Mutations in an antibody against a bacterial GIY-YIG domain-containing protein

The target is a bacterial GIY-YIG domain-containing protein: MTFAHAFLMRQGYVYILTSKRNGTLYTGVTSDLSHRLYEHQNNRTPGFTTRYGVKTLVWFETYDLVTDAIAREKTIKNWPRAWKIKLIEDLNPAWDDIAHFLL

The starting binder is an antibody Fv with a heavy and a light chain: VH: QVQLVQSGAEVKKPGASVKVSCKASGYTFTRFYINWMRQAPGQGLEWMGWIDADNGKATYADKFQGRVTFTLDTSISTAYMELSRLRSDDTAVYYCARSPRSTGLLQYWGQGTLVTVSS VL: DVVMTQSPLSLPVTLGQPASISCRSSQSLVSSNGKNLLHWYLQKPGQSPQLLIYLASYLNSGVPDRFSGSGSGTDFTLKISRVEAEDVGVYYCMQNLQKPYTFGQGTKLEIK

Predicted complex (target, then binder):
Amino acid sequence: MTFAHAFLMRQGYVYILTSKRNGTLYTGVTSDLSHRLYEHQNNRTPGFTTRYGVKTLVWFETYDLVTDAIAREKTIKNWPRAWKIKLIEDLNPAWDDIAHFLL
Amino acid sequence: QVQLVQSGAEVKKPGASVKVSCKASGYTFTRFYINWMRQAPGQGLEWMGWIDADNGKATYADKFQGRVTFTLDTSISTAYMELSRLRSDDTAVYYCARSPRSTGLLQYWGQGTLVTVSS
Amino acid sequence: DVVMTQSPLSLPVTLGQPASISCRSSQSLVSSNGKNLLHWYLQKPGQSPQLLIYLASYLNSGVPDRFSGSGSGTDFTLKISRVEAEDVGVYYCMQNLQKPYTFGQGTKLEIK
Repeated sequence: MTFAHAFLMRQGYVYILTSKRNGTLYTGVTSDLSHRLYEHQNNRTPGFTTRYGVKTLVWFETYDLVTDAIAREKTIKNWPRAWKIKLIEDLNPAWDDIAHFLL
Repeated sequence: QVQLVQSGAEVKKPGASVKVSCKASGYTFTRFYINWMRQAPGQGLEWMGWIDADNGKATYADKFQGRVTFTLDTSISTAYMELSRLRSDDTAVYYCARSPRSTGLLQYWGQGTLVTVSS
Repeated sequence: DVVMTQSPLSLPVTLGQPASISCRSSQSLVSSNGKNLLHWYLQKPGQSPQLLIYLASYLNSGVPDRFSGSGSGTDFTLKISRVEAEDVGVYYCMQNLQKPYTFGQGTKLEIK
């Protein structure tokens, strides 16, 4: 199994961060959501999330293959805001920080 | 308000099949798994497997592999469990439950469907 | 398969007294991020199971704070600080670290 092939077999996460209930949303994808979330919360990701304080994990999905997660993130990123809000509220109607669910 | 409403009780003879429905409401059906459990009278809970409502891929516990089939009708937000070649020890209450794609946590359950298998 | 073993299987309790239920797994339930994938359910008479505690120690929304969970790895405990009449039913521990998901045998709590 080549290195590139082994990467494609890794688990993936699609996630949404918010600044507050019904706040500014950020959609992302990663193979290591715990580490990625640490980077967001400690302002180690320059740009949008740092500028707007978008640090609270309110939604995520796991995928067996990171390539599926990447495809899903691209789809969600282009969604209207209202569709992203419904996605969040179906799982997390209170908009709680769900970082403790990272397994 | 997430709700899972199951079909009514069934009485079957050994060798027959049963199909239990689970109609979901109050959320986007395709973004979650539907799990199936059963509980024989006076006994504990047993996980039978799940189905991904987005793509229809099912995972079955080995004990049920070959006898159980999970299906969907996404147009009516409904999941189905079909168990074939019924035996008397398949007499149980069958439950559906929603789990998120994130944690697998079984928080929302249907009301249960009693299936009685008797000669 | 991960075997989940509860004790006691029958638990008669006087109203207002504490109750404690043990759950042991045949292998560790700890995820790579240190989370215990162990959950507690209550099945009241004639009802579907309801989630009480998730990830060993977090109370589900609406669950009274007289319920608590603790433990890690292979040994877990559910406690009720003061048993009330509505606590009657069968308590199950459950793991979802590995498929198949498995439940304990149940602990029937009754008021004596």

The site on the target includes a strand carrying Phe60, Glu61, Thr62 and Tyr63, with Arg72 nearby, and a helix carrying Leu87, Asp90 and Leu91. It also takes in the C-terminal residues His100, Phe101, Leu102 and Leu103, along with Tyr13 and Ser34. The heavy chain meets the strand, the helix and target Phe101, while the light chain lies around the C-terminal end.

Numbering is sequential along each chain, and binder residues are marked heavy or light. All structures and effects here are computed rather than measured, with each outcome drawn from a comparison of predicted interfaces. Every mutant is made from, and compared with, the best design so far, called the baseline.

1. What does light N33F do in CDR-L1? It is predicted to improve binding, and it enters the baseline. Light Asn33 hydrogen-bonds to target Ser34 and the backbone of target Leu103, whereas the phenylalanine rests against target Tyr13, Ser34 and Leu102. Nearby, light Ser32 loses its bond to the target backbone, and light Lys35 gains contact with target Phe101. The new nonpolar contact, including that with target Leu102, may outweigh the lost hydrogen bonds.

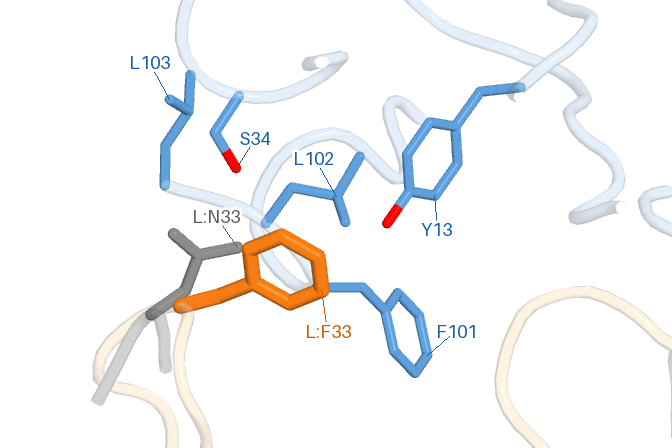
Light N33F is shown with the old side chain in gray, the new one in orange, and target Tyr13, Ser34, Phe101, Leu102 and Leu103 in blue. Each close-up shows one of several predicted models, with close polar atoms joined by dashes; only those that persist from model to model count as bonds in the text.

2. How does heavy G104Y, in CDR-H3, fare? Predicted affinity rises, and the mutation is kept. The glycine has no stable contact with the target, and the tyrosine only grazes target Thr62. Heavy Arg101, however, goes from leaning on that threonine to forming a backbone-to-backbone hydrogen bond with it, as in the starting design. The benefit may be indirect, since replacing a flexible glycine can steady a loop.

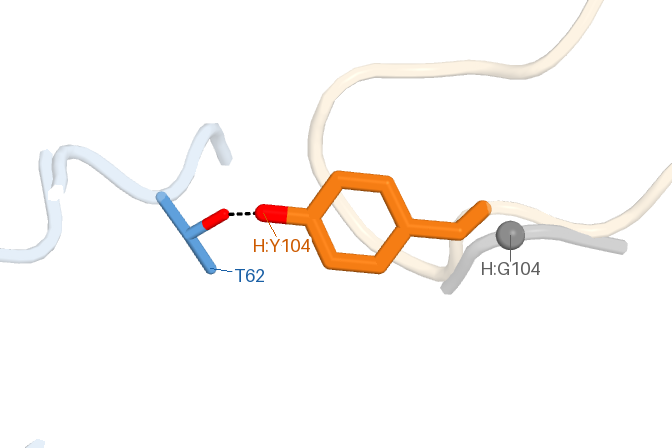
Heavy G104Y is shown beside target Thr62.

3. What follows from light L55K in CDR-L2? Predicted binding is greatly reduced, so the leucine stays. Light Leu55 lies against the rings of target His100 and Phe101. With lysine there, the antibody cannot be placed reliably on the target, and its new contacts are unknown. A likely cause is the cost of burying a charge against this aromatic patch.

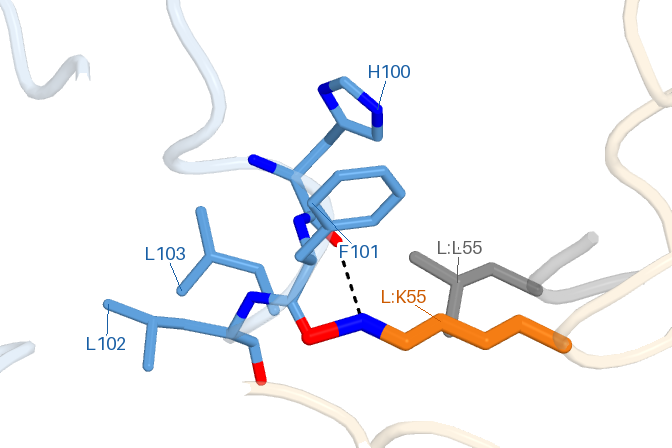
Light L55K is shown with target His100, Phe101, Leu102 and Leu103.

4. What happens when light K35F is paired with light Y58N? The pair is computed to be highly unfavorable and is dropped. In the baseline, light Lys35 hydrogen-bonds to the backbone of target His100 and Leu103 and touches target Phe101 and Leu103, while light Tyr58 rests on target His100. The mutant yields no dependable model of the complex. Phenylalanine cannot donate the lysine's hydrogen bonds, and asparagine offers less surface than tyrosine, so either mutation could be responsible.

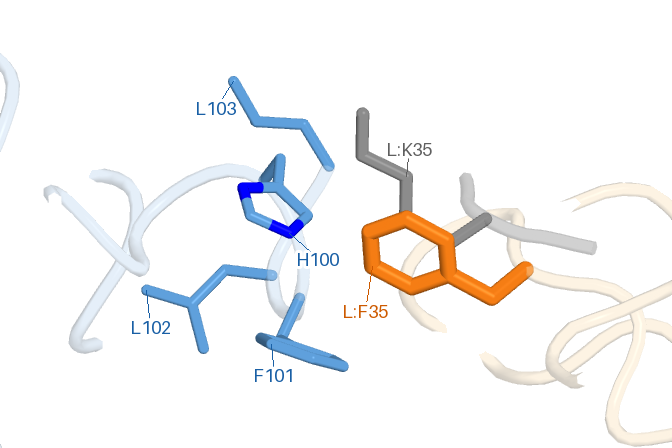
Light K35F is shown with target His100, Phe101, Leu102 and Leu103.

5. What is the effect of heavy R31G in CDR-H1? Predicted binding is essentially unchanged, and the baseline keeps its arginine. Heavy Arg31 forms a salt bridge with target Glu61 but also sits near the positive charge of target Arg72. Glycine makes no lasting contact. Removing an attraction and a repulsion together may leave the balance about where it was.

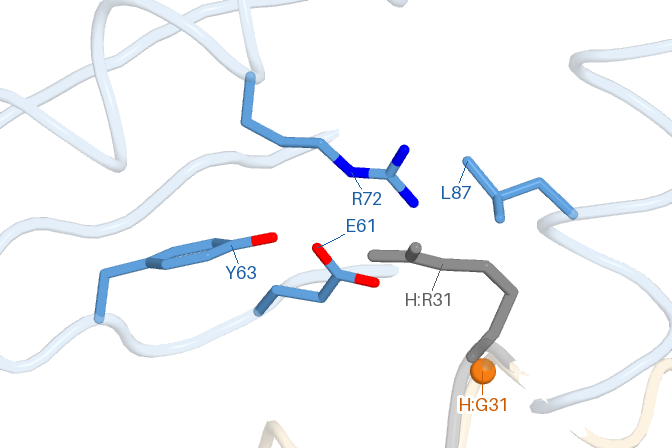
Heavy R31G is shown with target Glu61, Tyr63, Arg72 and Leu87.

6. How do heavy T103H and light S32E perform together? The mutant is expected to enhance affinity, and both mutations carry forward. Heavy His103 lies against target Phe101, as the threonine does, while light position 32 has no regular target contact before or after. A histidine ring may suit an aromatic neighbor, but the unchanged contacts do not explain the gain, and neither mutation can be credited alone.

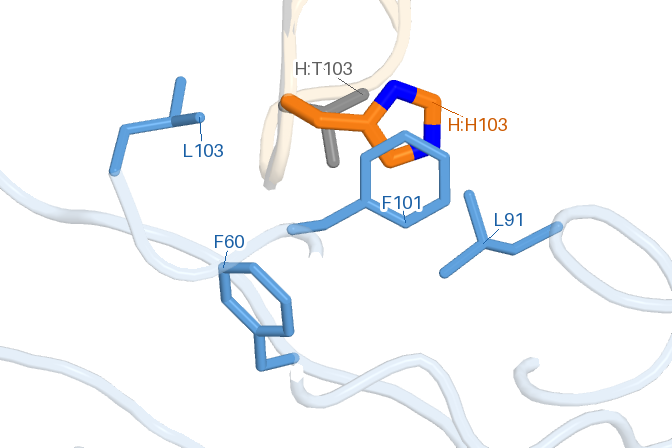
Heavy T103H is shown with target Phe60, Leu91, Phe101 and Leu103.

7. What do heavy P100G and heavy L105V do to CDR-H3? Predicted affinity falls sharply, and neither is kept. Heavy Pro100 sits on target Leu91, and heavy Leu105 on target Phe101. The mutant's position on the target is too uncertain to assign contacts. Glycine may loosen the loop, and the shorter valine may not reach its partner, but the two effects cannot be separated.

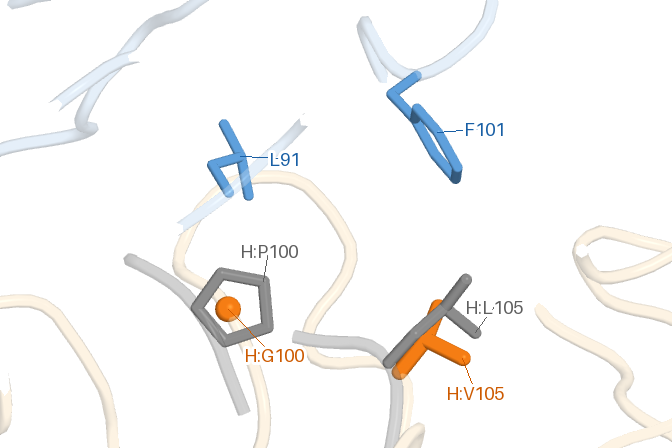
Heavy P100G and L105V are overlaid on the baseline's pose, with target Leu91 and Phe101.

8. What comes of combining heavy T28I with light Y58F? This mutant is predicted to impair binding severely, so the baseline stands. Heavy Thr28 hydrogen-bonds to target Asp90 through both backbone and side chain, whereas isoleucine hardly reaches it. Light Phe58 keeps the tyrosine's contact with target His100, although light Leu55 loses its own. The missing bonds to the aspartate are a plausible cause, but the light mutation may contribute.

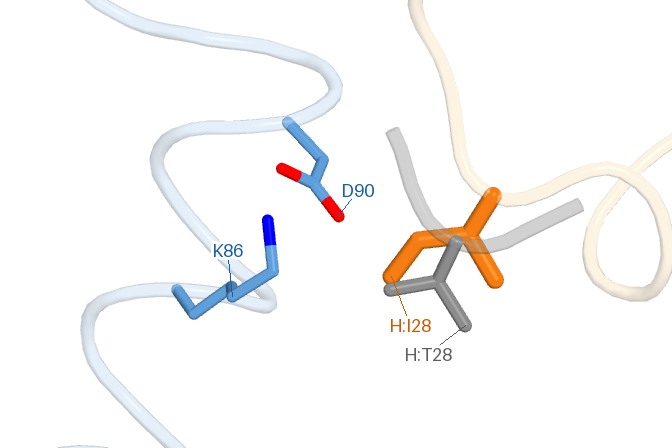
Heavy T28I is shown with target Lys86 and Asp90.

9. How does the charge reversal light K35D turn out? It is expected to reduce affinity greatly and is discarded. In this baseline, light Lys35 hydrogen-bonds to the backbone of target His100 and Leu102 and lies along target Leu103. No trustworthy arrangement emerges with aspartate. Its short, negative side chain cannot donate bonds to backbone carbonyls, an inability it shares with the phenylalanine tried earlier, and it may be repelled by the target's C-terminus.

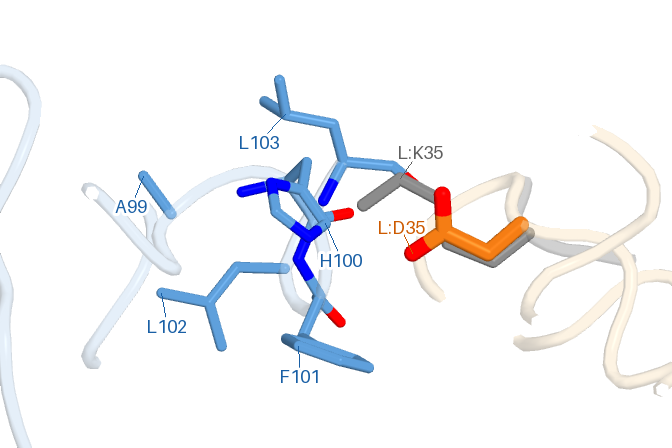
Light K35D is shown with target Ala99, His100, Phe101, Leu102 and Leu103.

10. What does light Y101W do in CDR-L3? It is computed to be about neutral and is not adopted. Neither the tyrosine nor the tryptophan makes a consistent contact with the target, so the larger ring probably has nothing to engage.

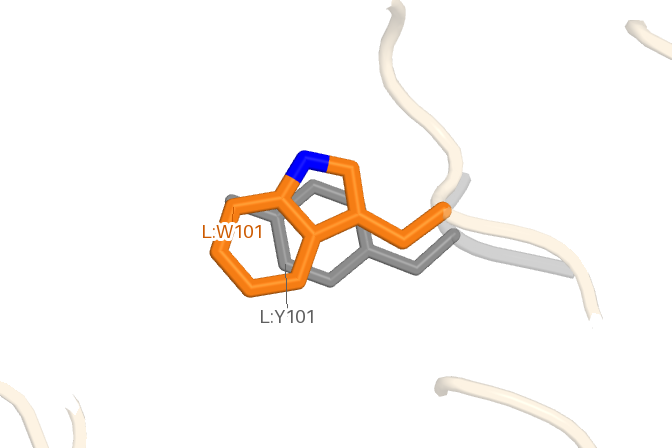
Light Y101W is shown, with no target residue near enough to draw.

11. What results from heavy R31D together with light S31D? Predicted binding is improved, and both join the baseline. Heavy Arg31 pairs with target Glu61 and hydrogen-bonds to target Tyr63, but presses against the like-charged target Arg72. Heavy Asp31 instead forms a salt bridge with that arginine, while lying near the negative target Glu61 and Asp90. Light Asp31 gives up the serine's bond to the backbone of target Leu103 and finds no stable partner. The new salt bridge may be the better bargain, though neither mutation is tested alone.

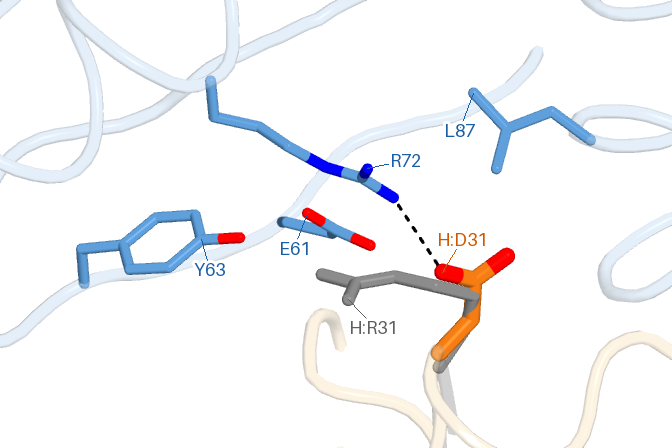
Heavy R31D is shown with target Glu61, Tyr63, Arg72 and Leu87.

12. What if light F33N restores the original residue? Predicted affinity holds about level, and phenylalanine remains in the baseline. Light Phe33 touches target Ser34 and Leu102. The asparagine hydrogen-bonds to the former and, unlike in the starting design, also rests on the latter. That shared leucine contact may be why the two now perform alike, suggesting that a mutation's value depends on the surrounding sequence.

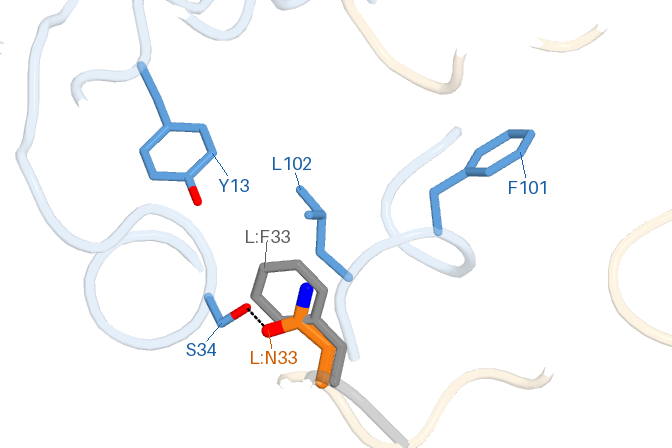
Light F33N is shown with target Tyr13, Ser34, Phe101 and Leu102.

13. How does a mutant with heavy D54G and heavy H103L compare? Predicted affinity falls steeply, and both mutations are left behind. Heavy position 54, in CDR-H2, has no persistent target contact with either residue. Heavy Leu103 keeps the histidine's contact with target Phe101, but heavy Leu105 loses its hold on that ring. New contacts elsewhere, with target Tyr13, Tyr63 and Leu87, apparently do not compensate. The leucine may disturb CDR-H3, or the glycine may unsettle CDR-H2.

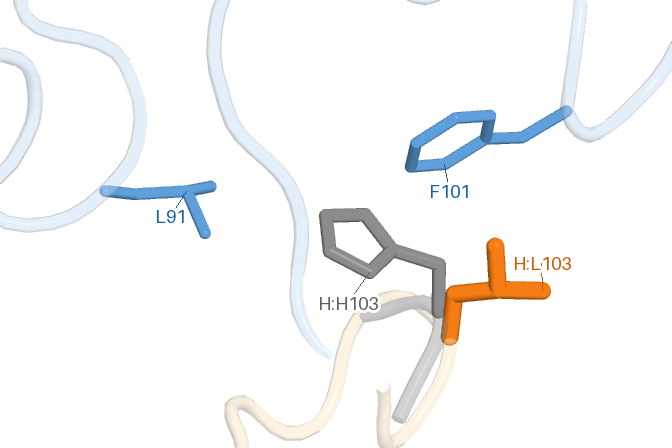
Heavy H103L is shown with target Leu91 and Phe101.

14. What is the effect of heavy R101I in CDR-H3? It is computed to be strongly unfavorable, so arginine is retained. Heavy Arg101 lies against target Glu61 and pairs its backbone with that of target Thr62. The isoleucine mutant cannot be positioned with any certainty. A long, positive side chain probably suits the acidic neighbor better than a branched, nonpolar one.

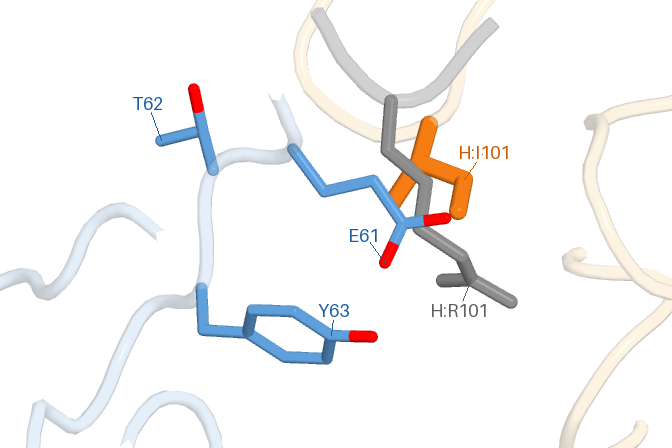
Heavy R101I is overlaid on the baseline's pose, with target Glu61, Thr62 and Tyr63.

15. What happens with heavy A58P plus heavy H103I? Predicted binding is much reduced, and the baseline is left as it is. Neither residue at heavy position 58 holds a contact with the target. Heavy Ile103 still meets target Phe101, but heavy Leu105 again loses that contact. The repeated pattern suggests that branched aliphatic residues fit heavy position 103 poorly, although the proline could also distort CDR-H2.

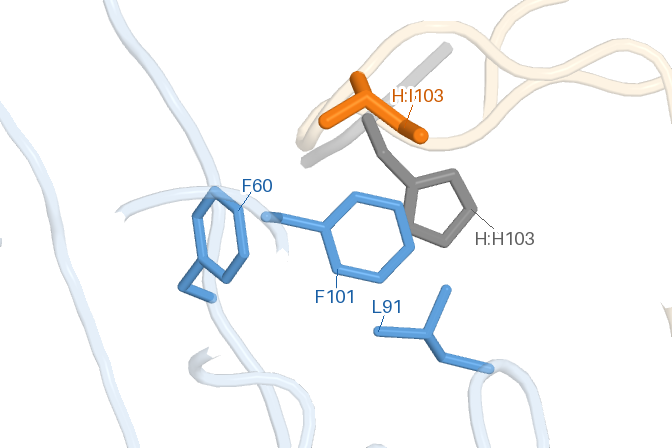
Heavy H103I is shown with target Phe60, Leu91 and Phe101.

16. How does light L55M fare? Predicted binding is roughly unchanged, and leucine stays. In this baseline the leucine touches target Phe101, while methionine reaches target His100 as well, without a clear benefit. Set beside the lysine mutant, this suggests that the position needs a nonpolar side chain but allows some freedom of shape.

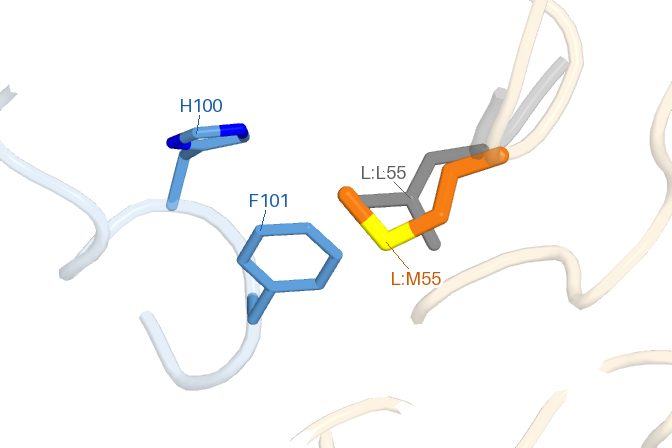
Light L55M is shown with target His100 and Phe101.

17. What does heavy S102W do in CDR-H3? It is predicted to impair binding greatly and is not kept. Heavy Ser102 rests on target Phe60. Tryptophan hydrogen-bonds to that residue's backbone and spreads over target Phe60, Glu61, Thr62, Leu91, Ile98 and Phe101, but the backbone bond between heavy Arg101 and target Thr62 disappears. The bulky ring may shift the loop against the strand, costing more than its added surface returns.

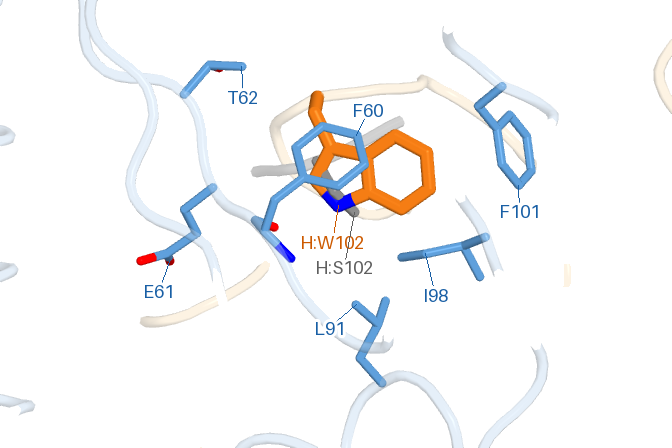
Heavy S102W is shown with target Phe60, Glu61, Thr62, Leu91, Ile98 and Phe101.

The best design overall is mutant 11, which carries heavy R31D, T103H and G104Y with light S31D, S32E and N33F. Its predicted binding is greatly improved over the start, and its interface is modelled with confidence.

Its sequence is: VH: QVQLVQSGAEVKKPGASVKVSCKASGYTFTDFYINWMRQAPGQGLEWMGWIDADNGKATYADKFQGRVTFTLDTSISTAYMELSRLRSDDTAVYYCARSPRSHYLLQYWGQGTLVTVSS VL: DVVMTQSPLSLPVTLGQPASISCRSSQSLVDEFGKNLLHWYLQKPGQSPQLLIYLASYLNSGVPDRFSGSGSGTDFTLKISRVEAEDVGVYYCMQNLQKPYTFGQGTKLEIK

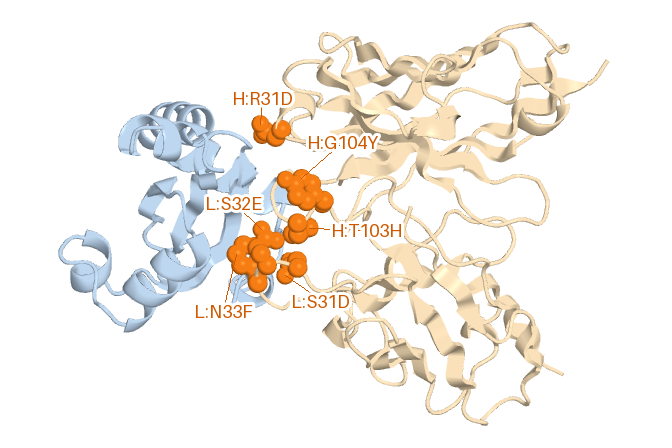
The whole final complex is shown with the target in pale blue, the binder in pale orange, and the side chains that differ from the start as orange spheres.

At the target's C-terminal end, the predictions favor surrounding target His100 and Phe101 with rings and nonpolar side chains: heavy His103 and Leu105, light Tyr54 and Tyr58, and leucine or methionine at light position 55. They also favor a long, positive hydrogen-bond donor, light Lys35, against the target backbone. Phenylalanine and asparagine serve about equally at light position 33 in the final setting.

Along the strand and helix, the predictions favor heavy Arg101 with its backbone paired to target Thr62, a small residue at heavy position 102, and tyrosine over glycine at heavy position 104. On the evidence of paired mutations only, they also favor heavy Pro100 on target Leu91, heavy Thr28 bonded to target Asp90, and heavy Asp31 facing target Arg72.

The predictions argue against lysine at light position 55, aspartate at light position 35, isoleucine at heavy position 101, tryptophan at heavy position 102 and, less certainly, leucine or isoleucine at heavy position 103. Added contact is not expected to help when it displaces CDR-H3 from the target's strand or from target Phe101.